# Fitting a minibinder to methylmalonyl-CoA epimerase

The binder covers a stretch of strands, loops and helices on methylmalonyl-CoA epimerase from Chloroflexota. This surface mixes aliphatic and aromatic side chains with histidines, glutamates and arginines.

Target sequence: MSGFQINHIAIVVSDLSNALGFWRDALGLPVGRLEQNDTEQVEIAFLPVGGAEIELISPTSGETGVGRYLAKTGGGLHHLCLEVPDIDAALKSLADAHVELINAAPNTRDDGTRYAFVHPRSTGGVLLELYELPVPKAEA

Starting binder, 91 residues: GAAAFEKIPPEEVGPSYESIYVAEVEDDDDDDDDKTFDVLLMTKSGIPIFVEAKANKDNVDEYVDAFAAENGLPEDAAKALKKLIKKLLNQ

The predicted pose of the binder on its target:
Amino acid sequence: MSGFQINHIAIVVSDLSNALGFWRDALGLPVGRLEQNDTEQVEIAFLPVGGAEIELISPTSGETGVGRYLAKTGGGLHHLCLEVPDIDAALKSLADAHVELINAAPNTRDDGTRYAFVHPRSTGGVLLELYELPVPKAEA
Amino acid sequence: GAAAFEKIPPEEVGPSYESIYVAEVEDDDDDDDDKTFDVLLMTKSGIPIFVEAKANKDNVDEYVDAFAAENGLPEDAAKALKKLIKKLLNQ
């Protein structure tokens, strides 16, 4: 009942096939899912590891925000996402501790996931994402 | 302390973005006319993009237009961002 888990670690790569040469072929991680979004001009490979996922994000255009991030930084570790059991409580606790929050109230995605971000100045340089997944059934 | 991020109205962020947040960053390099703003763009696929925007009161429109072109922001998002940055620059 600790409730905290890693949901995903996101890595921006310049070429998805080349990155899979290391992550899938050399290291041996399976690809659980592959997505391509033509509107956002990205490809994403999801590699399950121990209940979490490594997300390899590759822009298919240099003219998008991900493409520009790659150009400015060279890619690499992009953000970490932690699952929390109660995002409202987590955000209140962080705010009470004077942590710099990007959003003080969570947003909700279409699938019911609630999320928020913590500013990298408070985390030692990591863009930290918090997820509260929709709970399918609470055990009473 | 911490500067509060302000959110662009969700209906104005355009087809590629789910949310856009902006806050002014206090900068002690003594360049009084140039201010740094932290911007978080969250794409519809759930990809956060955390970037800096720089503007001063004399060039907000031009700077935001360039920023919007670089990041694929539609006209309504760019307008909202201009209004918000001008508000932050004027307190």

All structures and binding outcomes here are computed, and none is measured in a laboratory. Each step edits the current lead, the best design so far. Edited positions belong to the binder, and their contact partners to the target.

## Step 1

Is a variant with D to T at position 38 and L to V at position 40 predicted to bind more strongly? D38 hydrogen-bonds to target H119 and forms a salt bridge with R121; L40 rests on I102 and F117.

Prediction: No, it appears to bind far more weakly. No reliable complex emerges, perhaps because the edits remove both charge and hydrophobic reach.

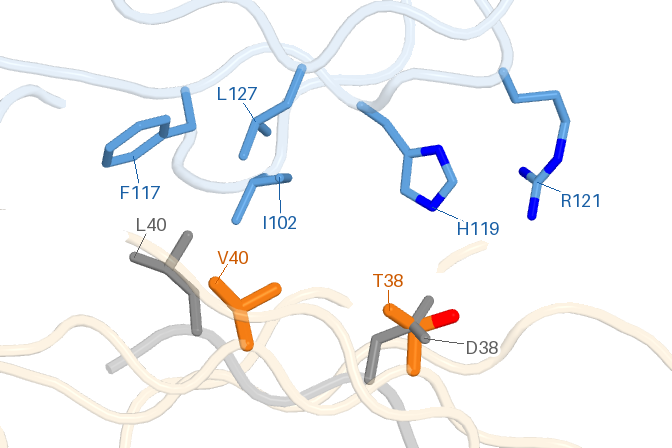
D to T at 38 and L to V at 40 (old gray, new orange), with target I102, F117, H119 and R121 (blue). Here and below, any dashes link polar atoms that lie close in one sampled model; the text goes by what most predictions agree on, which may be fewer bonds.

## Step 2

Is D to H at position 38, with F to T at position 50, an upgrade? D38 engages target H119 and R121, while F50 covers I102, H119 and P120.

Prediction: No, it's a large downgrade. The binder's placement becomes uncertain, plausibly from losing an acid and a broad nonpolar ring around target H119.

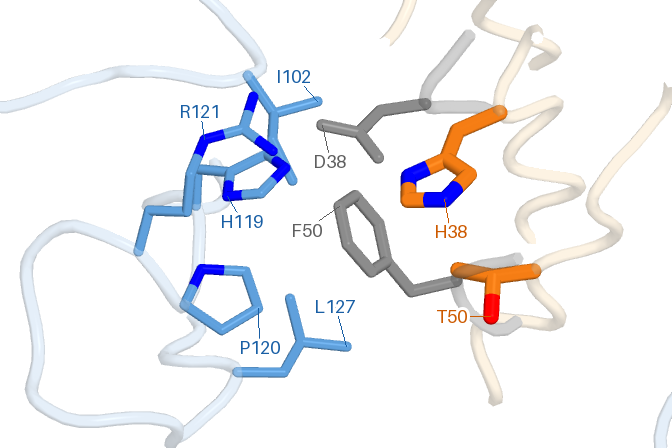
D to H at 38 and F to T at 50, near target I102, H119 and R121.

## Step 3

Do F to L at position 50 and E to Q at position 70 improve complementarity? F50 touches target I102, H119 and P120; E70 meets R68.

Prediction: No, modelled binding is about unchanged, and the starting design stays. L50 loses I102, Q70 keeps R68, and binder V25 reaches target R121. Leucine apparently preserves enough hydrophobic contact.

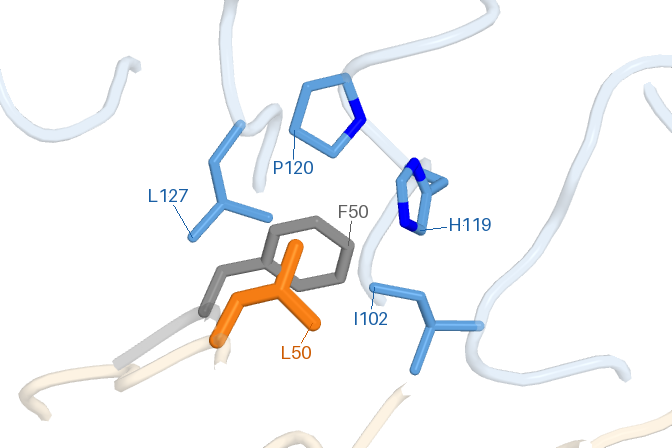
F to L at 50, near target I102, H119 and P120.

## Step 4

Are S to D at position 16 and F to Q at position 50 predicted to strengthen binding? S16 grazes target T39 and E40; F50 lies against I102, H119 and P120.

Prediction: No, binding appears far weaker, with no dependable pose. Aspartate may repel E40, and glutamine may suit the nonpolar patch poorly.

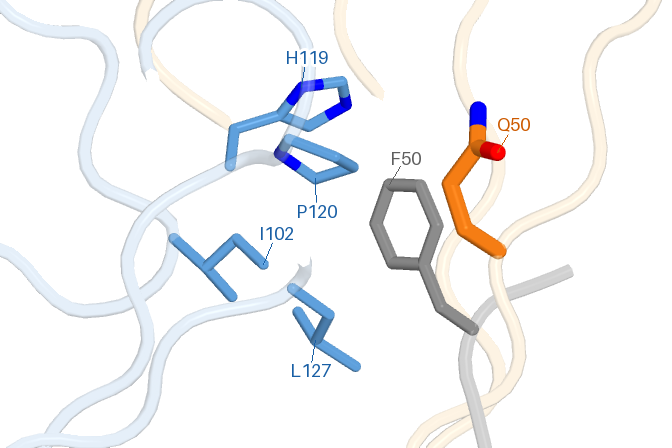
F to Q at 50, near target I102, H119 and P120.

## Step 5

Is F to W at position 5, with D to E at position 38, an upgrade? Loop residue F5 touches target I102 and H119; strand residue D38 engages H119 and R121.

Prediction: Yes, it's an upgrade, and both edits carry forward. The old contacts persist, W5 adds a hydrogen bond to E100, and E38 leans on H119. The indole donor and longer acid may outweigh E38's proximity to negatively charged E100.

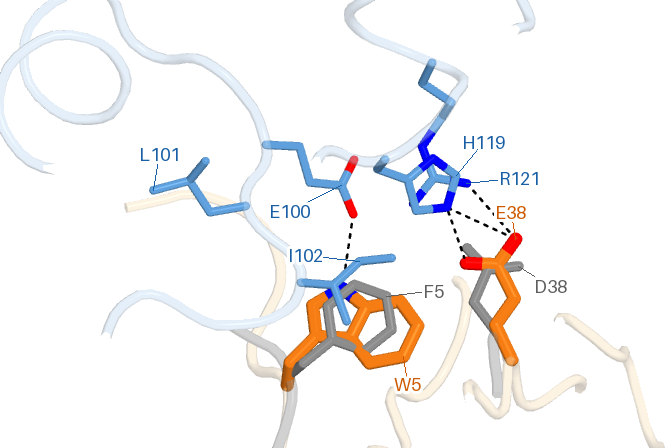
F to W at 5 and D to E at 38, near target E100, H119 and R121.

## Step 6

Do E to N at position 18 and E to P at position 38 improve complementarity? E18 engages target R109 and Y115; E38 engages H119 and R121.

Prediction: No, expected binding worsens sharply, and the pose is unresolved. Neither replacement can form a salt bridge, and proline may disrupt the second strand.

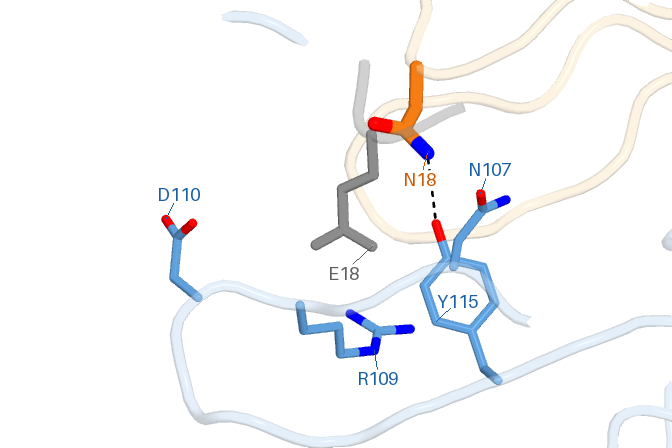
E to N at 18, near target R109 and Y115.

## Step 7

Are A to L at position 2 and E to L at position 18 predicted to strengthen binding? A2 has no consistent partner; E18 pairs with target R109 and hydrogen-bonds to Y115.

Prediction: No, binding appears weaker. L2 reaches H98 and E100, L18 touches R109 and Y115, and binder F50 loses I102. Added packing seemingly cannot replace the polar bonds.

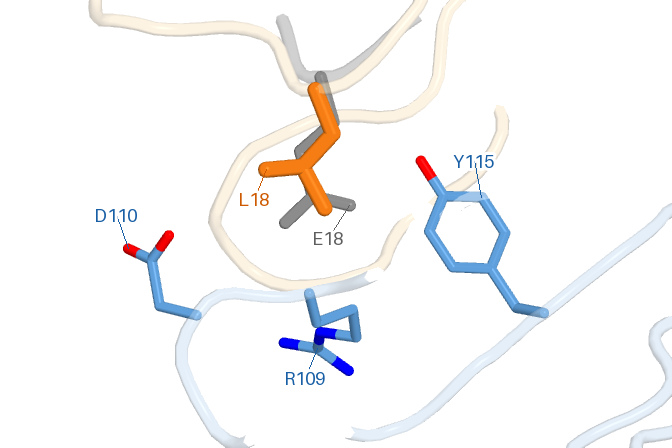
E to L at 18, near target R109 and Y115.

## Step 8

Is S to K at position 16, with E to Q at position 70, an upgrade? S16 skims target T39 and E40; helical E70 currently forms a salt bridge with R68.

Prediction: Yes, it's an upgrade and becomes the current lead. K16 meets E40, Q70 stays against R68, and binder N71 gains a hydrogen bond to R68. Lysine plausibly suits the acidic loop, though its effect is not isolated.

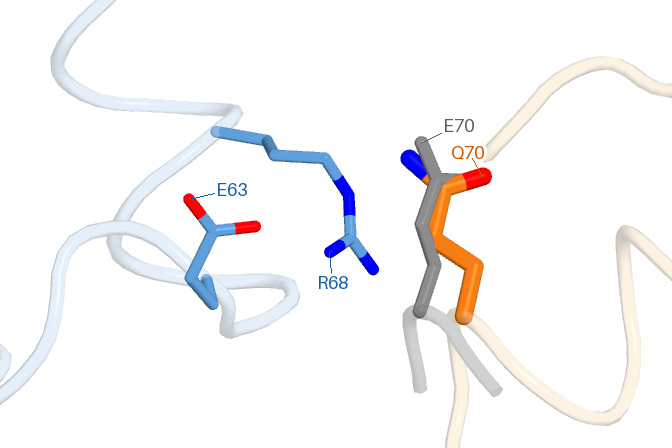
E to Q at 70, near target E63 and R68.

## Step 9

Do E to T at position 18 and E to D at position 38 improve complementarity? E18 holds target R109 and Y115; E38 holds H119 and R121.

Prediction: No, computed binding worsens greatly. T18 keeps only the Y115 hydrogen bond, while D38 retains its polar bonds without packing against H119. Binder K16, K44 and Q70 also lose contacts, suggesting that the shorter side chains unsettle the wider interface.

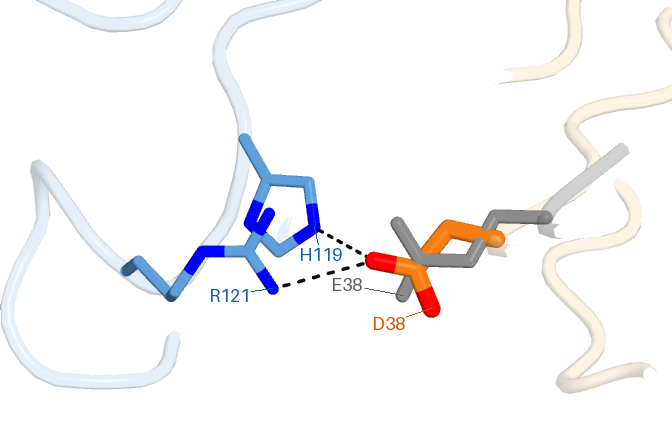
E to D at 38, near target H119 and R121.

## Step 10

Are M to F at position 42 and I to L at position 49 predicted to strengthen binding? On the second and third strands, M42 touches target Y115 and F117, and I49 touches G65.

Prediction: Yes, binding appears stronger, and both edits are kept. F42 adds R109, L49 adds V66, and binder K16, Y21 and I47 gain contacts. Closer packing is the likely reason.

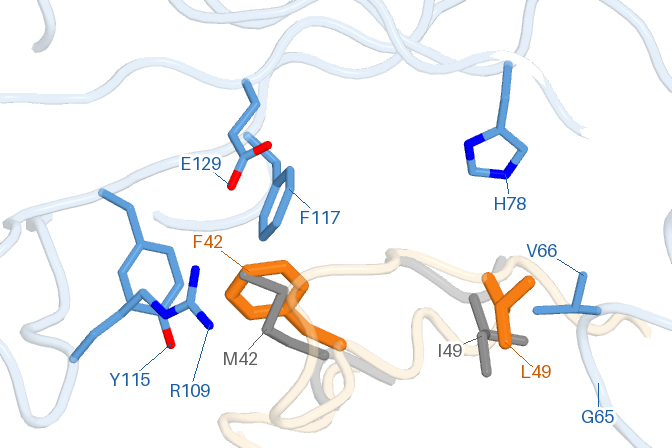
M to F at 42 and I to L at 49, near target V66, R109, Y115 and F117.

## Step 11

Is combining K to Q at position 7, S to A at position 19, Y to W at position 21 and F to L at position 42 an upgrade? K7 and Y21 hydrogen-bond to target N107, and S19 to Y115. Y21 also touches I102, N103 and F117, while F42 covers R109, Y115 and F117.

Prediction: Yes, it's an upgrade, and all four carry forward. Those hydrogen bonds disappear and L42 releases R109, but W21 adds Y115. The larger ring may fit well alongside the smaller leucine, although no single edit can take credit.

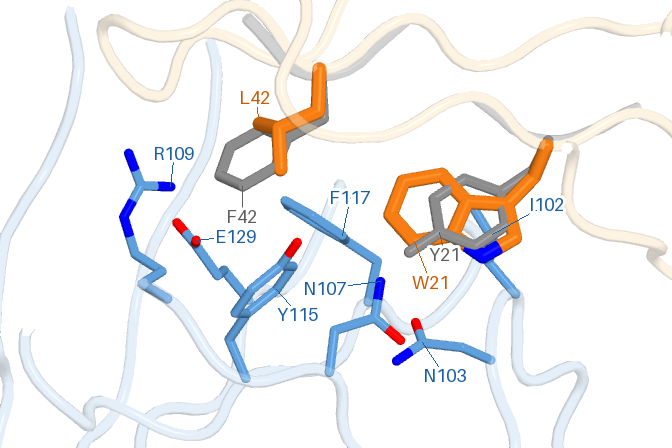
Y to W at 21 and F to L at 42, near target I102, Y115 and F117.

## Step 12

Do G to L at position 46 and Q to L at position 70 improve complementarity? G46 brushes target H79 and R109; Q70 touches R68 and shares a backbone hydrogen bond with it.

Prediction: No, modelled binding worsens drastically. Without a trustworthy pose, contacts cannot explain why.

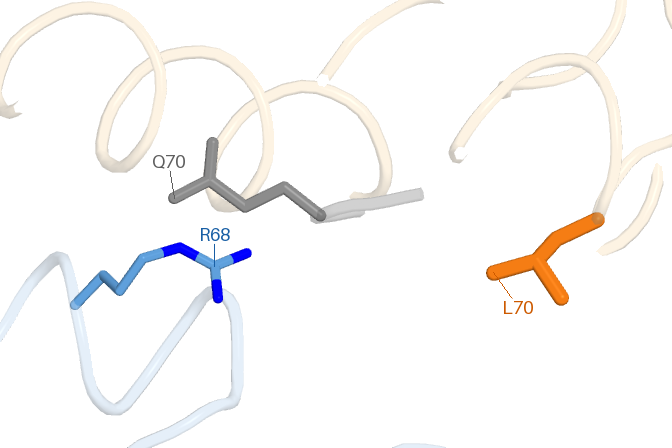
Q to L at 70, overlaid on the earlier design's pose, near target R68.

## Step 13

Are K to P at position 16 and N to F at position 71 predicted to strengthen binding? K16 touches target T39 and E40; N71 hydrogen-bonds to R68.

Prediction: No, binding appears weaker. P16 retains only E40, and F71 lies against G65 and R68. Losing the positive charge and the hydrogen bond may cost more than the ring contributes.

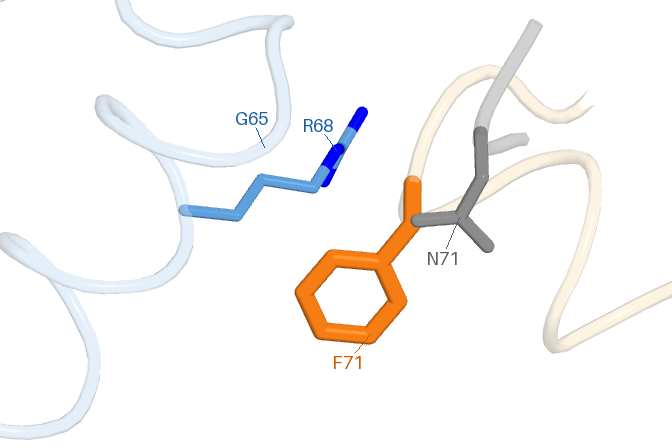
N to F at 71, near target G65 and R68.

## Step 14

Is W to M at position 5, with G to R at position 46, an upgrade? W5 engages target E100, I102 and H119; G46 scarcely reaches H79 and R109.

Prediction: No, it's a sideways move, and neither edit is kept. M5 gains a backbone hydrogen bond with I102 but loses E100 and H119. R46 touches R109 and pairs with E35, yet approaches positively charged R33. Gains and losses may cancel.

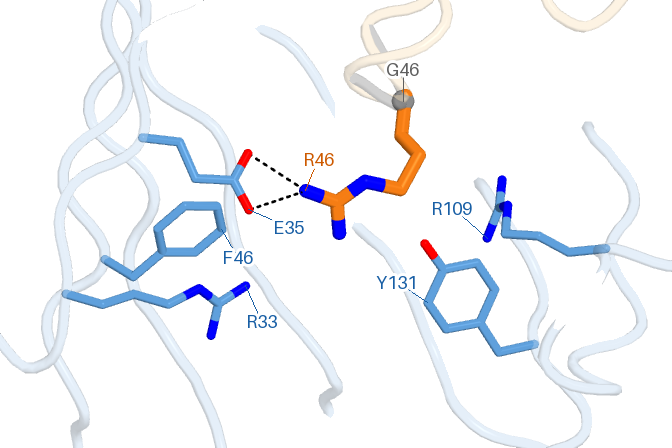
G to R at 46, near target R33, E35 and R109.

## Step 15

Does combining W to F at position 5, E to A at position 18, E to F at position 38 and L to I at position 42 improve complementarity? W5 meets target E100, I102 and H119, and E18 meets R109. E38 engages H119 and R121, while L42 covers Y115 and F117.

Prediction: No, expected binding worsens greatly. F5, F38 and I42 preserve packing, but the E100, R109 and R121 interactions vanish, and binder W21 loses Y115 and F117. These losses probably compound.

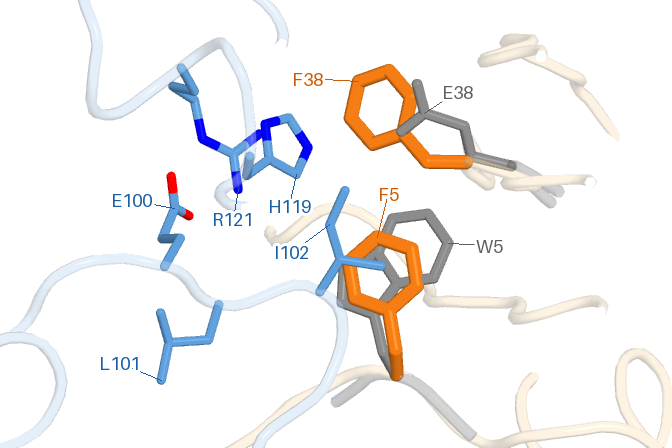
W to F at 5 and E to F at 38, near target E100, H119 and R121.

## Step 16

Are E to A at position 18 and I to K at position 47 predicted to strengthen binding? E18 touches target R109; I47 nestles among V42, I57 and V66.

Prediction: No, binding appears weaker. A18 has no stable partner, while K47 touches I44 and I57 and forms a salt bridge with E55. That bridge may not repay placing a charge among hydrophobic residues.

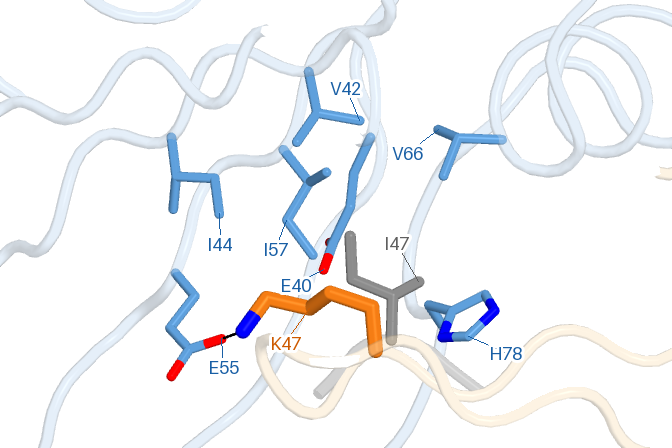
I to K at 47, near target V42, E55, I57 and V66.

## Step 17

Is L to Q at position 42, with N to F at position 71, an upgrade? L42 covers target Y115 and F117; N71 hydrogen-bonds to R68.

Prediction: No, it's a downgrade. Q42 keeps both partners, F71 trades R68 for G65, and binder F50 loses I102 and L127. Burying an amide against aromatic rings may add to the cost.

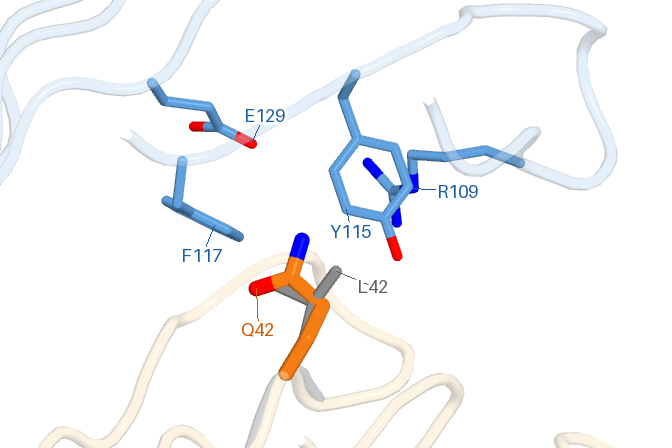
L to Q at 42, near target Y115 and F117.

## Step 18

Do L to M at position 40 and P to N at position 48 improve complementarity? L40 touches target I102 and F117. P48 sits among H78, H79, F117 and L127, with a backbone hydrogen bond to H78.

Prediction: No, computed binding worsens. The partners remain and N48 hydrogen-bonds to H79, so contacts offer little explanation. Greater flexibility may be the cost.

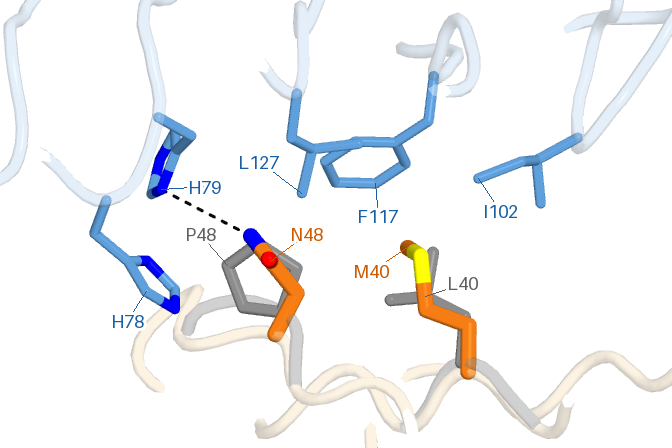
L to M at 40 and P to N at 48, near target H78, H79 and F117.

## Step 19

Are E to H at position 18, S to R at position 45, G to P at position 46 and F to W at position 50 predicted to strengthen binding? E18 touches target R109, and S45 hydrogen-bonds to N37 and E40. G46 grazes H79 and R109, while F50 covers I102, H119, P120 and L127.

Prediction: No, binding appears far weaker, with no convincing placement. Crowding or backbone strain could be responsible.

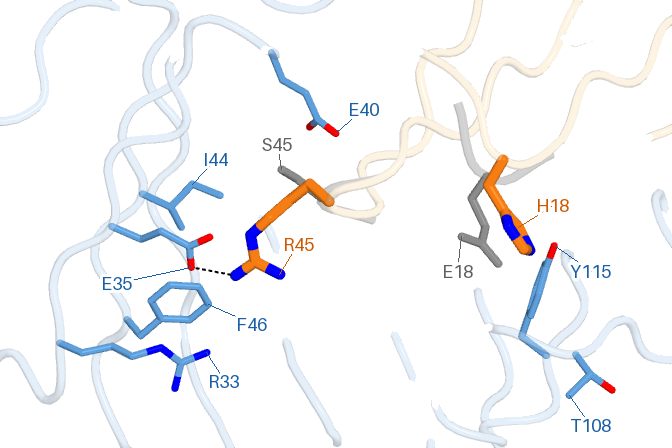
E to H at 18 and S to R at 45, near target E35, E40 and Y115.

## What this target wants

The best design comes from step 11 and is predicted to bind far better than the start. It carries W5, Q7, K16, A19, W21, E38, L42, L49 and Q70.

Final binder: GAAAWEQIPPEEVGPKYEAIWVAEVEDDDDDDDDKTFEVLLLTKSGIPLFVEAKANKDNVDEYVDAFAAQNGLPEDAAKALKKLIKKLLNQ

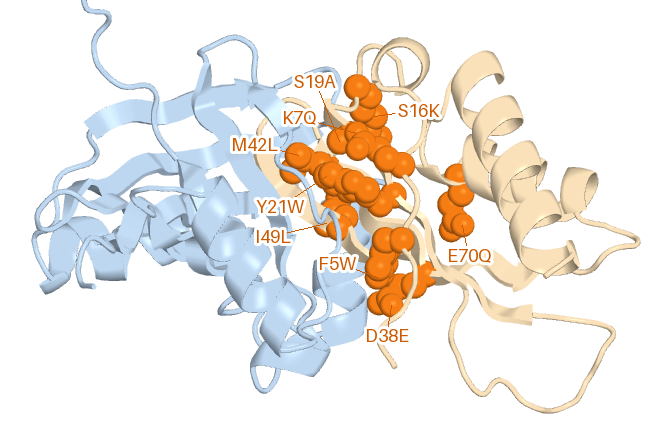
The final complex, with target pale blue, binder pale orange and changed side chains as orange spheres.

The predictions favor a hydrophobic strand face. Binder W21, L40, L42 and F50 cover the patch around target I102, Y115 and F117, with leucine apparently tolerated at position 50. Binder P48 fits against target H78 and H79, while I47 and L49 meet target V66.

Around that face, they favor matched polar partners: binder W5 with target E100, K16 and S45 with target E40, E18 with target R109, E38 with target H119 and R121, and amides at positions 70 and 71 with target R68.

Because the edits come in groups, individual preferences remain inferences. The predictions argue against replacing the glutamates at binder positions 18 and 38, putting phenylalanine at 71, or placing polar side chains at 42, 47, 48 and 50, even when a new hydrogen bond or salt bridge appears.